# Substitutions in a minibinder against a UspA domain-containing protein

The target was a UspA domain-containing protein from Thermococci.

Target sequence: MKLLVLIDGSKWSQKAALHAFSIAKRKNAKVILFSVLDRREAKALAFHLSMRSDSLGKIKEFEETIWRETKKSVKEVITTLLELGRREGINCSFKIVEGSAKEEIIKEANSGKYSMVIMGAYGRSGKTRIGSLLEEVVGQIRIPVMIVR

Starting binder sequence: MIETLRVYRKGDTVVLEAKDENGDIVEIVFPAKYKAGSDSLEYVIYDPEDDDIRDIIKILLEE

All structures and effects on binding were computed rather than measured, and reflect how a structure prediction model judged each interface.

## 1. F30→V + Y34→L

Binder residues F30, in strand 3, and Y34, in the following loop, both lay against target P144. The double substitution was predicted to destabilize the complex, and the starting design remained the parent. The mutant could not be placed reliably. Aromatic rings stack well on proline, and smaller aliphatic groups may have covered it poorly.

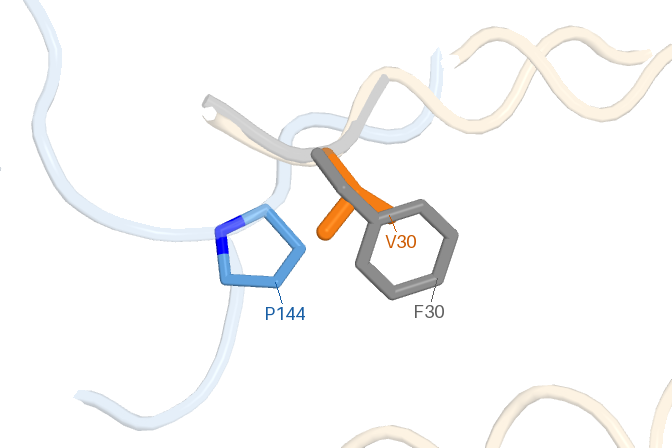
F30→V beside target P144, with the old side chain in gray, the new one in orange and the target in blue. Dashes in these pictures mark polar contacts in a single prediction; a bond that most other predictions lack is treated as absent in the text.

## 2. I25→V + V29→P + E42→D + Y43→E

In strand 3, I25 and V29 formed backbone hydrogen bonds with target R149 and V145, and V29 also touched target V138. In helix 1, E42 grazed target K27 and Y43 met target M1. The prediction was a less stable complex, with no dependable binding geometry. Proline lacks an amide hydrogen and could have interrupted the strand pairing, although its effect was not isolated.

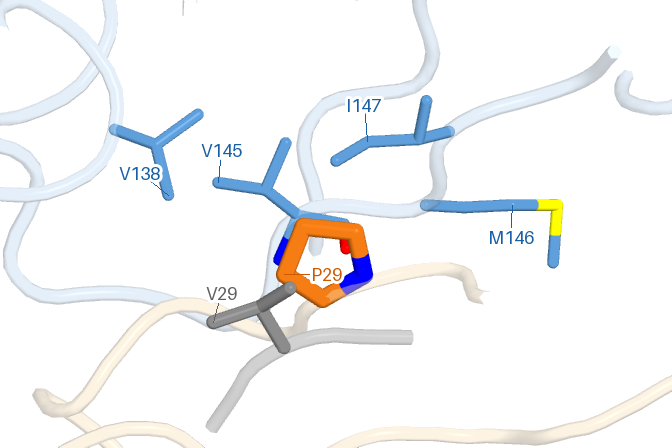
V29→P laid onto the parent's pose, with target V138, V145, M146 and I147.

## 3. E27→N + P31→R + Y43→A

Strand 3 residue E27 paired with the backbone of target I147 and formed a salt bridge with target R149. Loop residue P31 rested on target R142 and I143, and binder Y43 on target M1. This mutant was predicted to destabilize the complex, and its position was uncertain. Removing an acid and adding a base near two target arginines may have been electrostatically unfavorable.

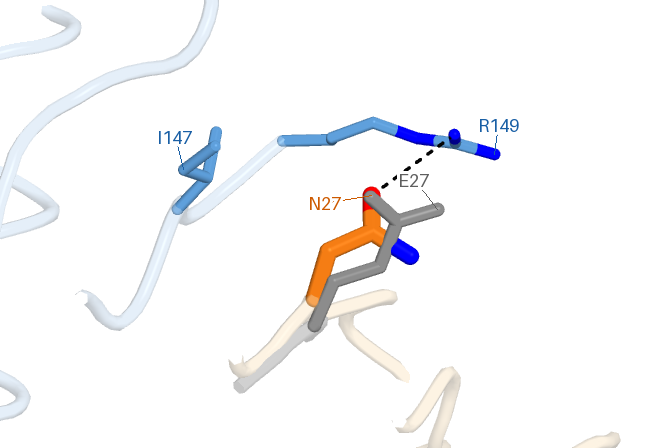
E27→N with target I147 and R149.

## 4. N22→D + E27→D + K58→R

Of these binder residues, only E27 engaged the target, at I147 and R149; N22 in a loop and K58 in helix 2 had no lasting contacts. Together the substitutions were predicted to stabilize the complex, and the mutant became the parent. D27 preserved both interactions, R58 stayed free, and D22 gained a salt bridge to target K15. That extra charge pair was a plausible, unproven source of the gain.

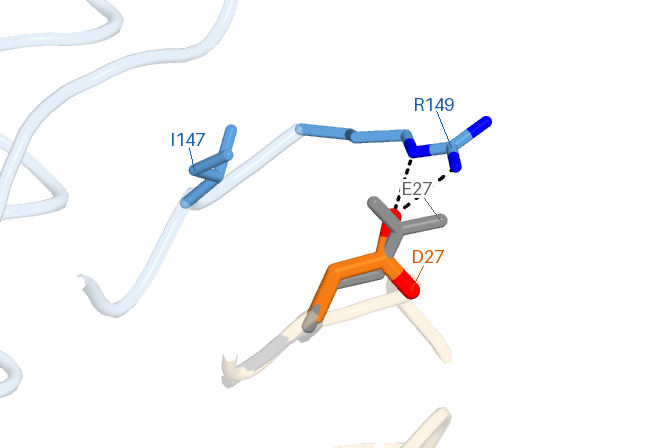
E27→D with target I147 and R149.

## 5. I2→G + I25→M + I28→L

Near the binder's N terminus, I2 brushed target M146. In strand 3, I28 packed against that methionine and I25 against target R149. Destabilization of the complex was predicted. M25 and L28 kept the same partners, but the binder shifted, gaining contacts that included a salt bridge from E21 to target R26 while losing the packing of D20 on target H19 and Y43 on target M1. The β-branched isoleucines may have supported the strand better.

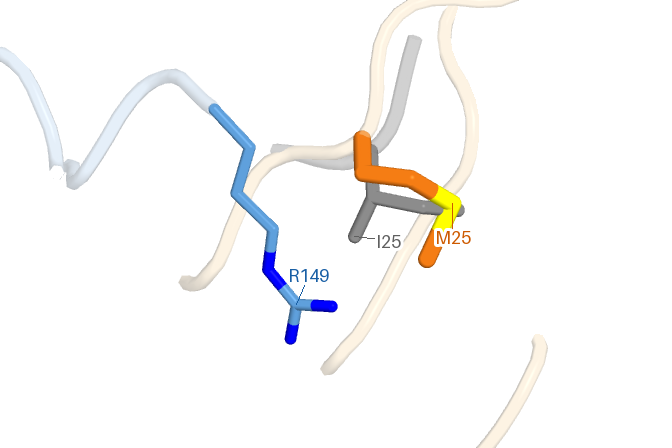
I25→M with target R149.

## 6. Y8→F + A18→G + V26→I + I53→V

V26 in strand 3 touched target M146, whereas Y8 in strand 1, A18 in strand 2 and I53 in helix 2 had no steady target partners. The mutant was predicted to stabilize the complex greatly and was carried forward.

I26 now reached target H19 and V148 as well as M146, suggesting that its extra carbon filled space between them. The binder also moved: V53 met target P144, D52 engaged target M1 and S115, and D55 paired with target K27, while Y43 left target M1. No single substitution could be credited.

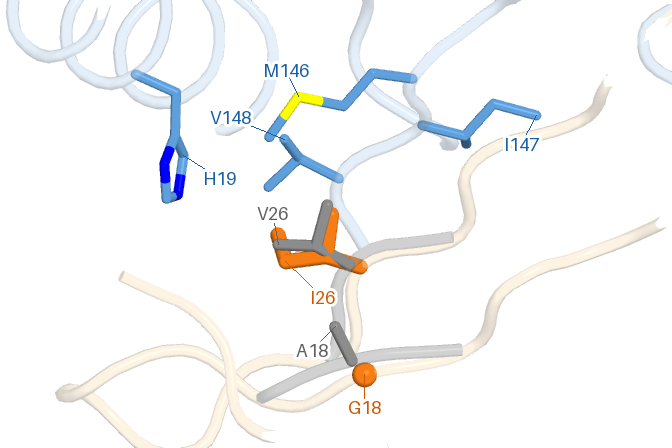
V26→I and A18→G with target H19, M146, I147 and V148.

## 7. T13→K + F30→I

T13 in strand 2 made no regular contact, and F30 covered target P144. A large destabilization of the complex was predicted. K13 donated a hydrogen bond to the backbone of target I141 and I30 still touched the proline, but binder I28 lost target M146. The new bond perhaps failed to repay the loss of the aromatic face and the nearby packing.

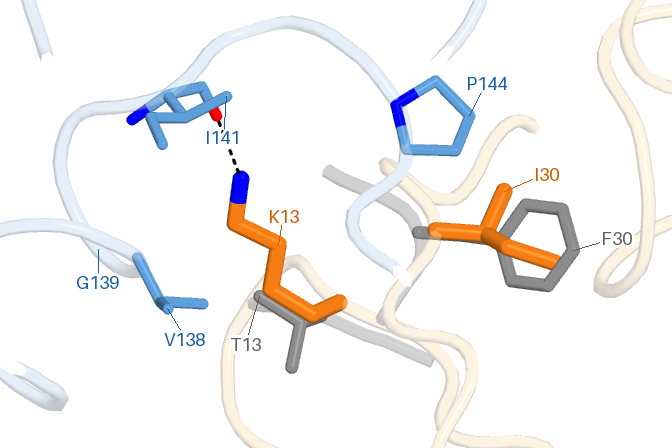
T13→K and F30→I with target V138, G139, I141 and P144.

## 8. D39→E + Y43→E

Neither D39, in a loop, nor Y43, in helix 1, consistently touched the target in the parent. The pair was predicted to stabilize the complex, making this mutant the new parent. Neither glutamate found a partner, so contacts did not explain the result. Added negative charge may have suited the target's basic site from a distance.

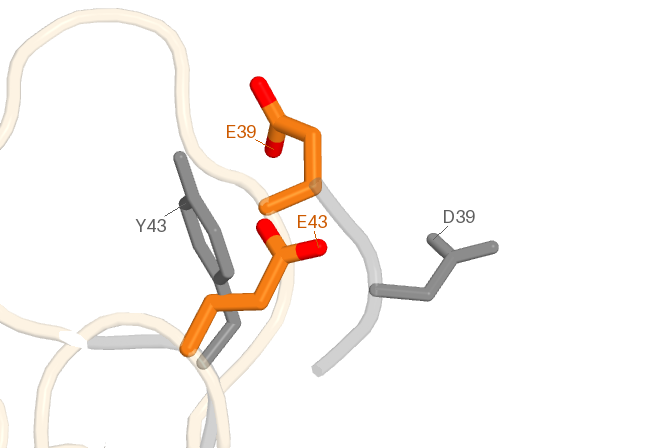
D39→E and Y43→E, with the old binder laid onto the new pose and no target residue near enough to draw.

## 9. E17→I + D20→R + D27→L + V29→I

E17 in strand 2 and D27 in strand 3 formed salt bridges with target R149. D20 engaged target K15 and H19, and V29 contacted target V138 and V145. The substitutions were predicted to destabilize the complex severely, and no reliable arrangement emerged. Removing three acids while placing an arginine near target K15 probably spoiled the charge complementarity.

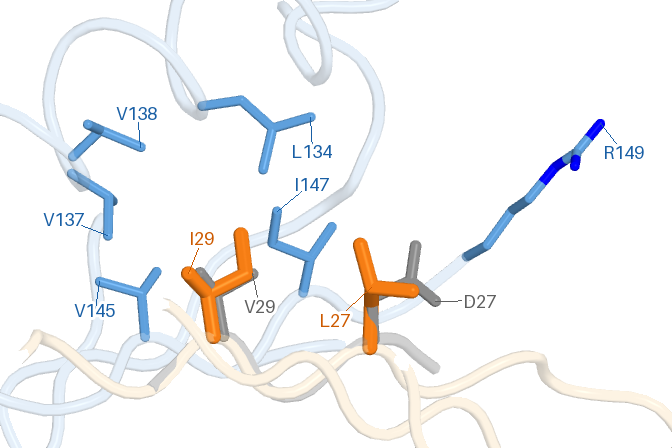
V29→I and D27→L with target L134, V137, V138, V145, I147 and R149.

## 10. D20→Q + D24→S

D20 in strand 2 and D24 in strand 3 both formed salt bridges with target K15, and D20 also bonded to target H19. The modelled complex was much less stable. Q20 retained the histidine contacts and S24 hydrogen-bonded to the lysine, but both salt bridges vanished, and binder I26 lost target V148. Neutral polar groups were apparently poor replacements for carboxylates here.

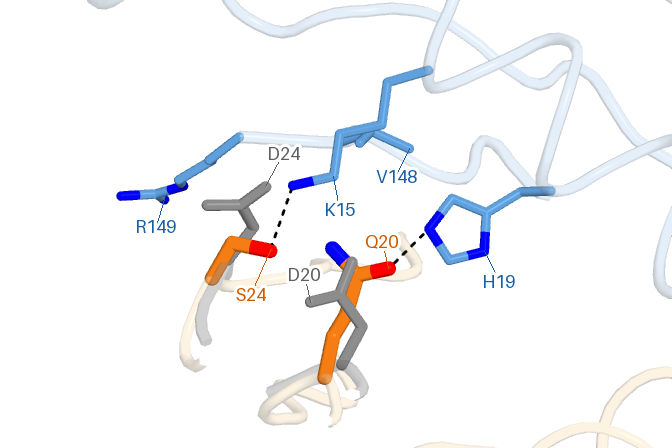
D20→Q and D24→S with target K15, H19, V148 and R149.

## 11. I26→L + F30→L

I26 nestled among target H19, M146 and V148, while F30 lay on target P144. The two leucines were predicted to destabilize the complex strongly. L30 still met the proline, but L26 missed target M146, and binder D20 lost its hold on target K15 and H19. Since both positions stayed hydrophobic, side-chain shape seemed to matter at one or both.

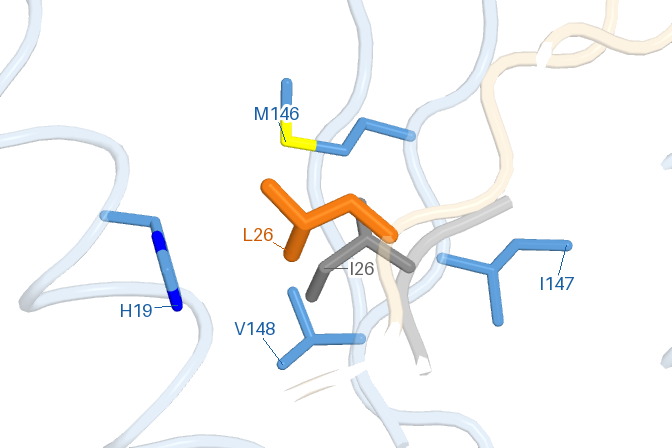
I26→L with target H19, M146, I147 and V148.

## 12. G18→A + F30→L + K35→V + L61→F

F30 touched target P144; G18 in strand 2, K35 in a loop and L61 in helix 2 had no persistent contacts. The prediction was a marked destabilization of the complex. L30 kept its partner and the others gained none, yet binder D20 and D22 lost their salt bridges to target K15. Both mutants containing L30 thus weakened this distant site, hinting at an indirect effect, though neither isolated it.

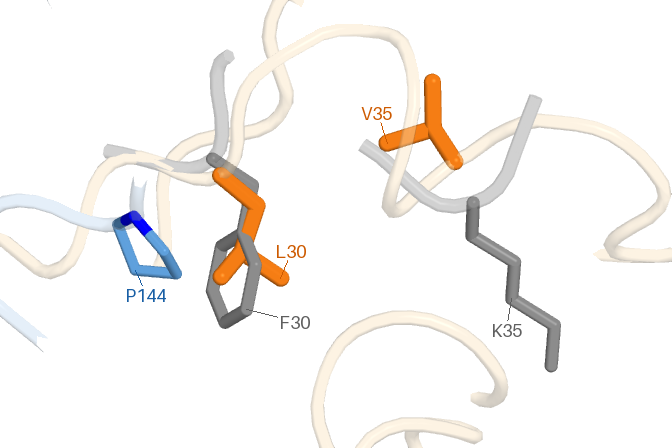
F30→L and K35→V with target P144.

## 13. D24→N + F30→M + E49→K + R58→K

D24 paired with target K15 and F30 with target P144, while loop residue E49 and helix 2 residue R58 were unengaged. This mutant was predicted to destabilize the complex substantially. N24 touched target V148 instead of the lysine, M30 stayed on the proline, and binder P31 lost target R142. The missing salt bridge, the missing ring and the reduced negative charge could each have contributed.

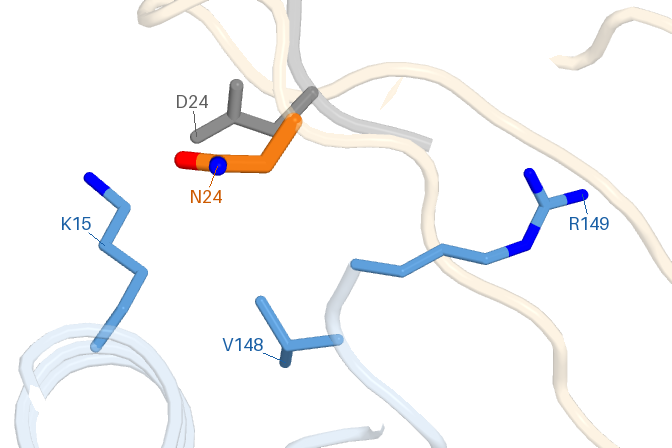
D24→N with target K15, V148 and R149.

## 14. G18→A + D27→E

Both substitutions restored starting residues. G18 had no steady target contact, and D27 bonded to target I147 and R149. A sharp loss of complex stability was predicted. E27 kept both bonds and even added packing against the arginine, while A18 remained unengaged, so the contacts offered no explanation. The shorter acid, the absence of a side chain at position 18, or both may have allowed a better fit.

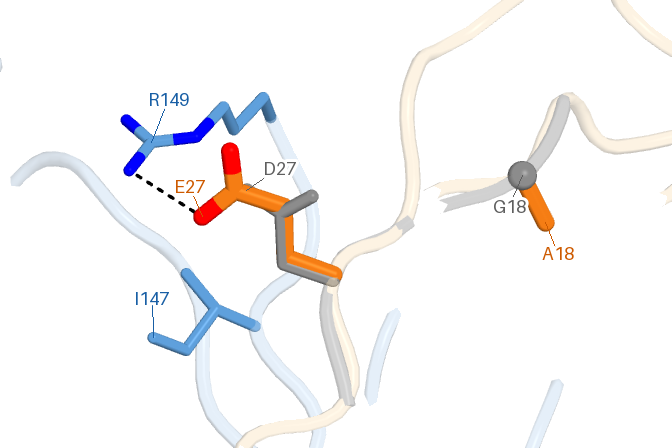
D27→E and G18→A with target I147 and R149.

## 15. V44→L + P48→V + E63→L

V44 in helix 1 and P48 in a loop lacked regular partners, whereas the terminal E63 formed a salt bridge with target R26. The predicted stability of the complex was essentially unchanged, and the parent was retained. None of the new residues engaged the target. The lost bridge was probably worth little, as is common for exposed charge pairs at chain ends.

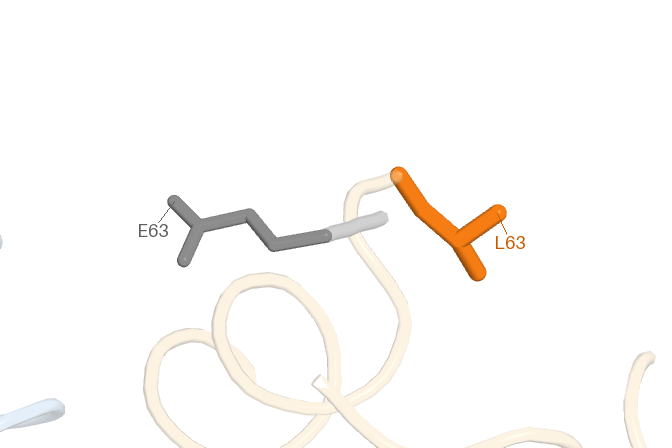
E63→L, with the old binder laid onto the new pose and no target residue near enough to draw.

## 16. E17→D + V53→Q

E17 formed a salt bridge with target R149, and V53 in helix 2 leaned on target P144. These substitutions were predicted to destabilize the complex greatly. D17 lost the arginine, presumably for lack of reach. Q53 kept the proline contact and hydrogen-bonded to the backbone of target S115, but binder Y34 left target P144, possibly displaced by the longer, polar side chain.

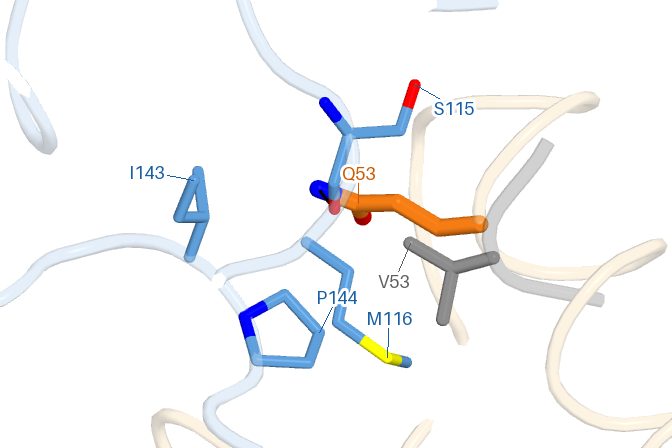
V53→Q with target S115, M116, I143 and P144.

## 17. E17→D + P31→I + Y34→V + D52→E

E17 paired with target R149, P31 spanned target R142 to P144, and Y34 shared that proline. D52 in helix 2 contacted target M1 and S115. The complex was predicted to be far less stable, and the mutant had no trustworthy pose. Shortening the acid may again have cost a salt bridge, while replacing the proline and tyrosine could have reshaped the loop.

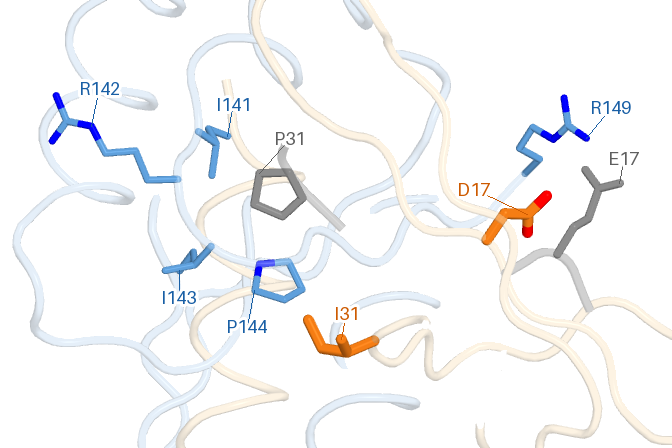
P31→I and E17→D laid onto the parent's pose, with target I141, R142, I143, P144 and R149.

## What the predictions favored

Mutant 8 was the best design, with a complex predicted to be far more stable than the starting one. It carried Y8→F + A18→G + N22→D + V26→I + E27→D + D39→E + Y43→E + I53→V + K58→R.

Final binder sequence: MIETLRVFRKGDTVVLEGKDEDGDIIDIVFPAKYKAGSESLEEVIYDPEDDDVRDIIRILLEE

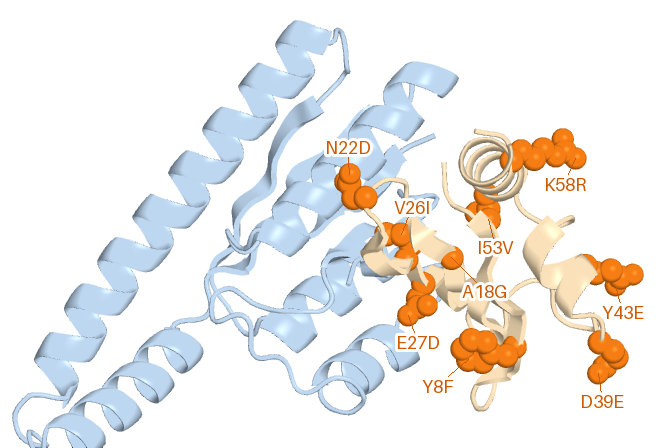
The final complex, with the target in pale blue, the binder in pale orange and side chains that differ from the start as orange spheres.

The predictions favored a binder strand whose residues 25, 27 and 29 paired with the backbone of target R149, I147 and V145. Around it they favored closely fitted nonpolar groups: isoleucines at 26 and 28 on target M146, and aromatic F30 and Y34 with compact P31 and V53 around target P144. Binder I56, I59 and L60 covered target I23 but were never varied.

Acids were preferred opposite two basic sites: binder D20, D22 and D24 at target K15, and the longer E17 and shorter D27 at target R149, with glycine at binder position 18.

The predictions argued against neutralizing or reversing those acids, putting proline in the pairing strand, or replacing the ring of F30 with a nonaromatic group. Every mutant combined substitutions, so these preferences remained inferences, firmest where a pattern recurred.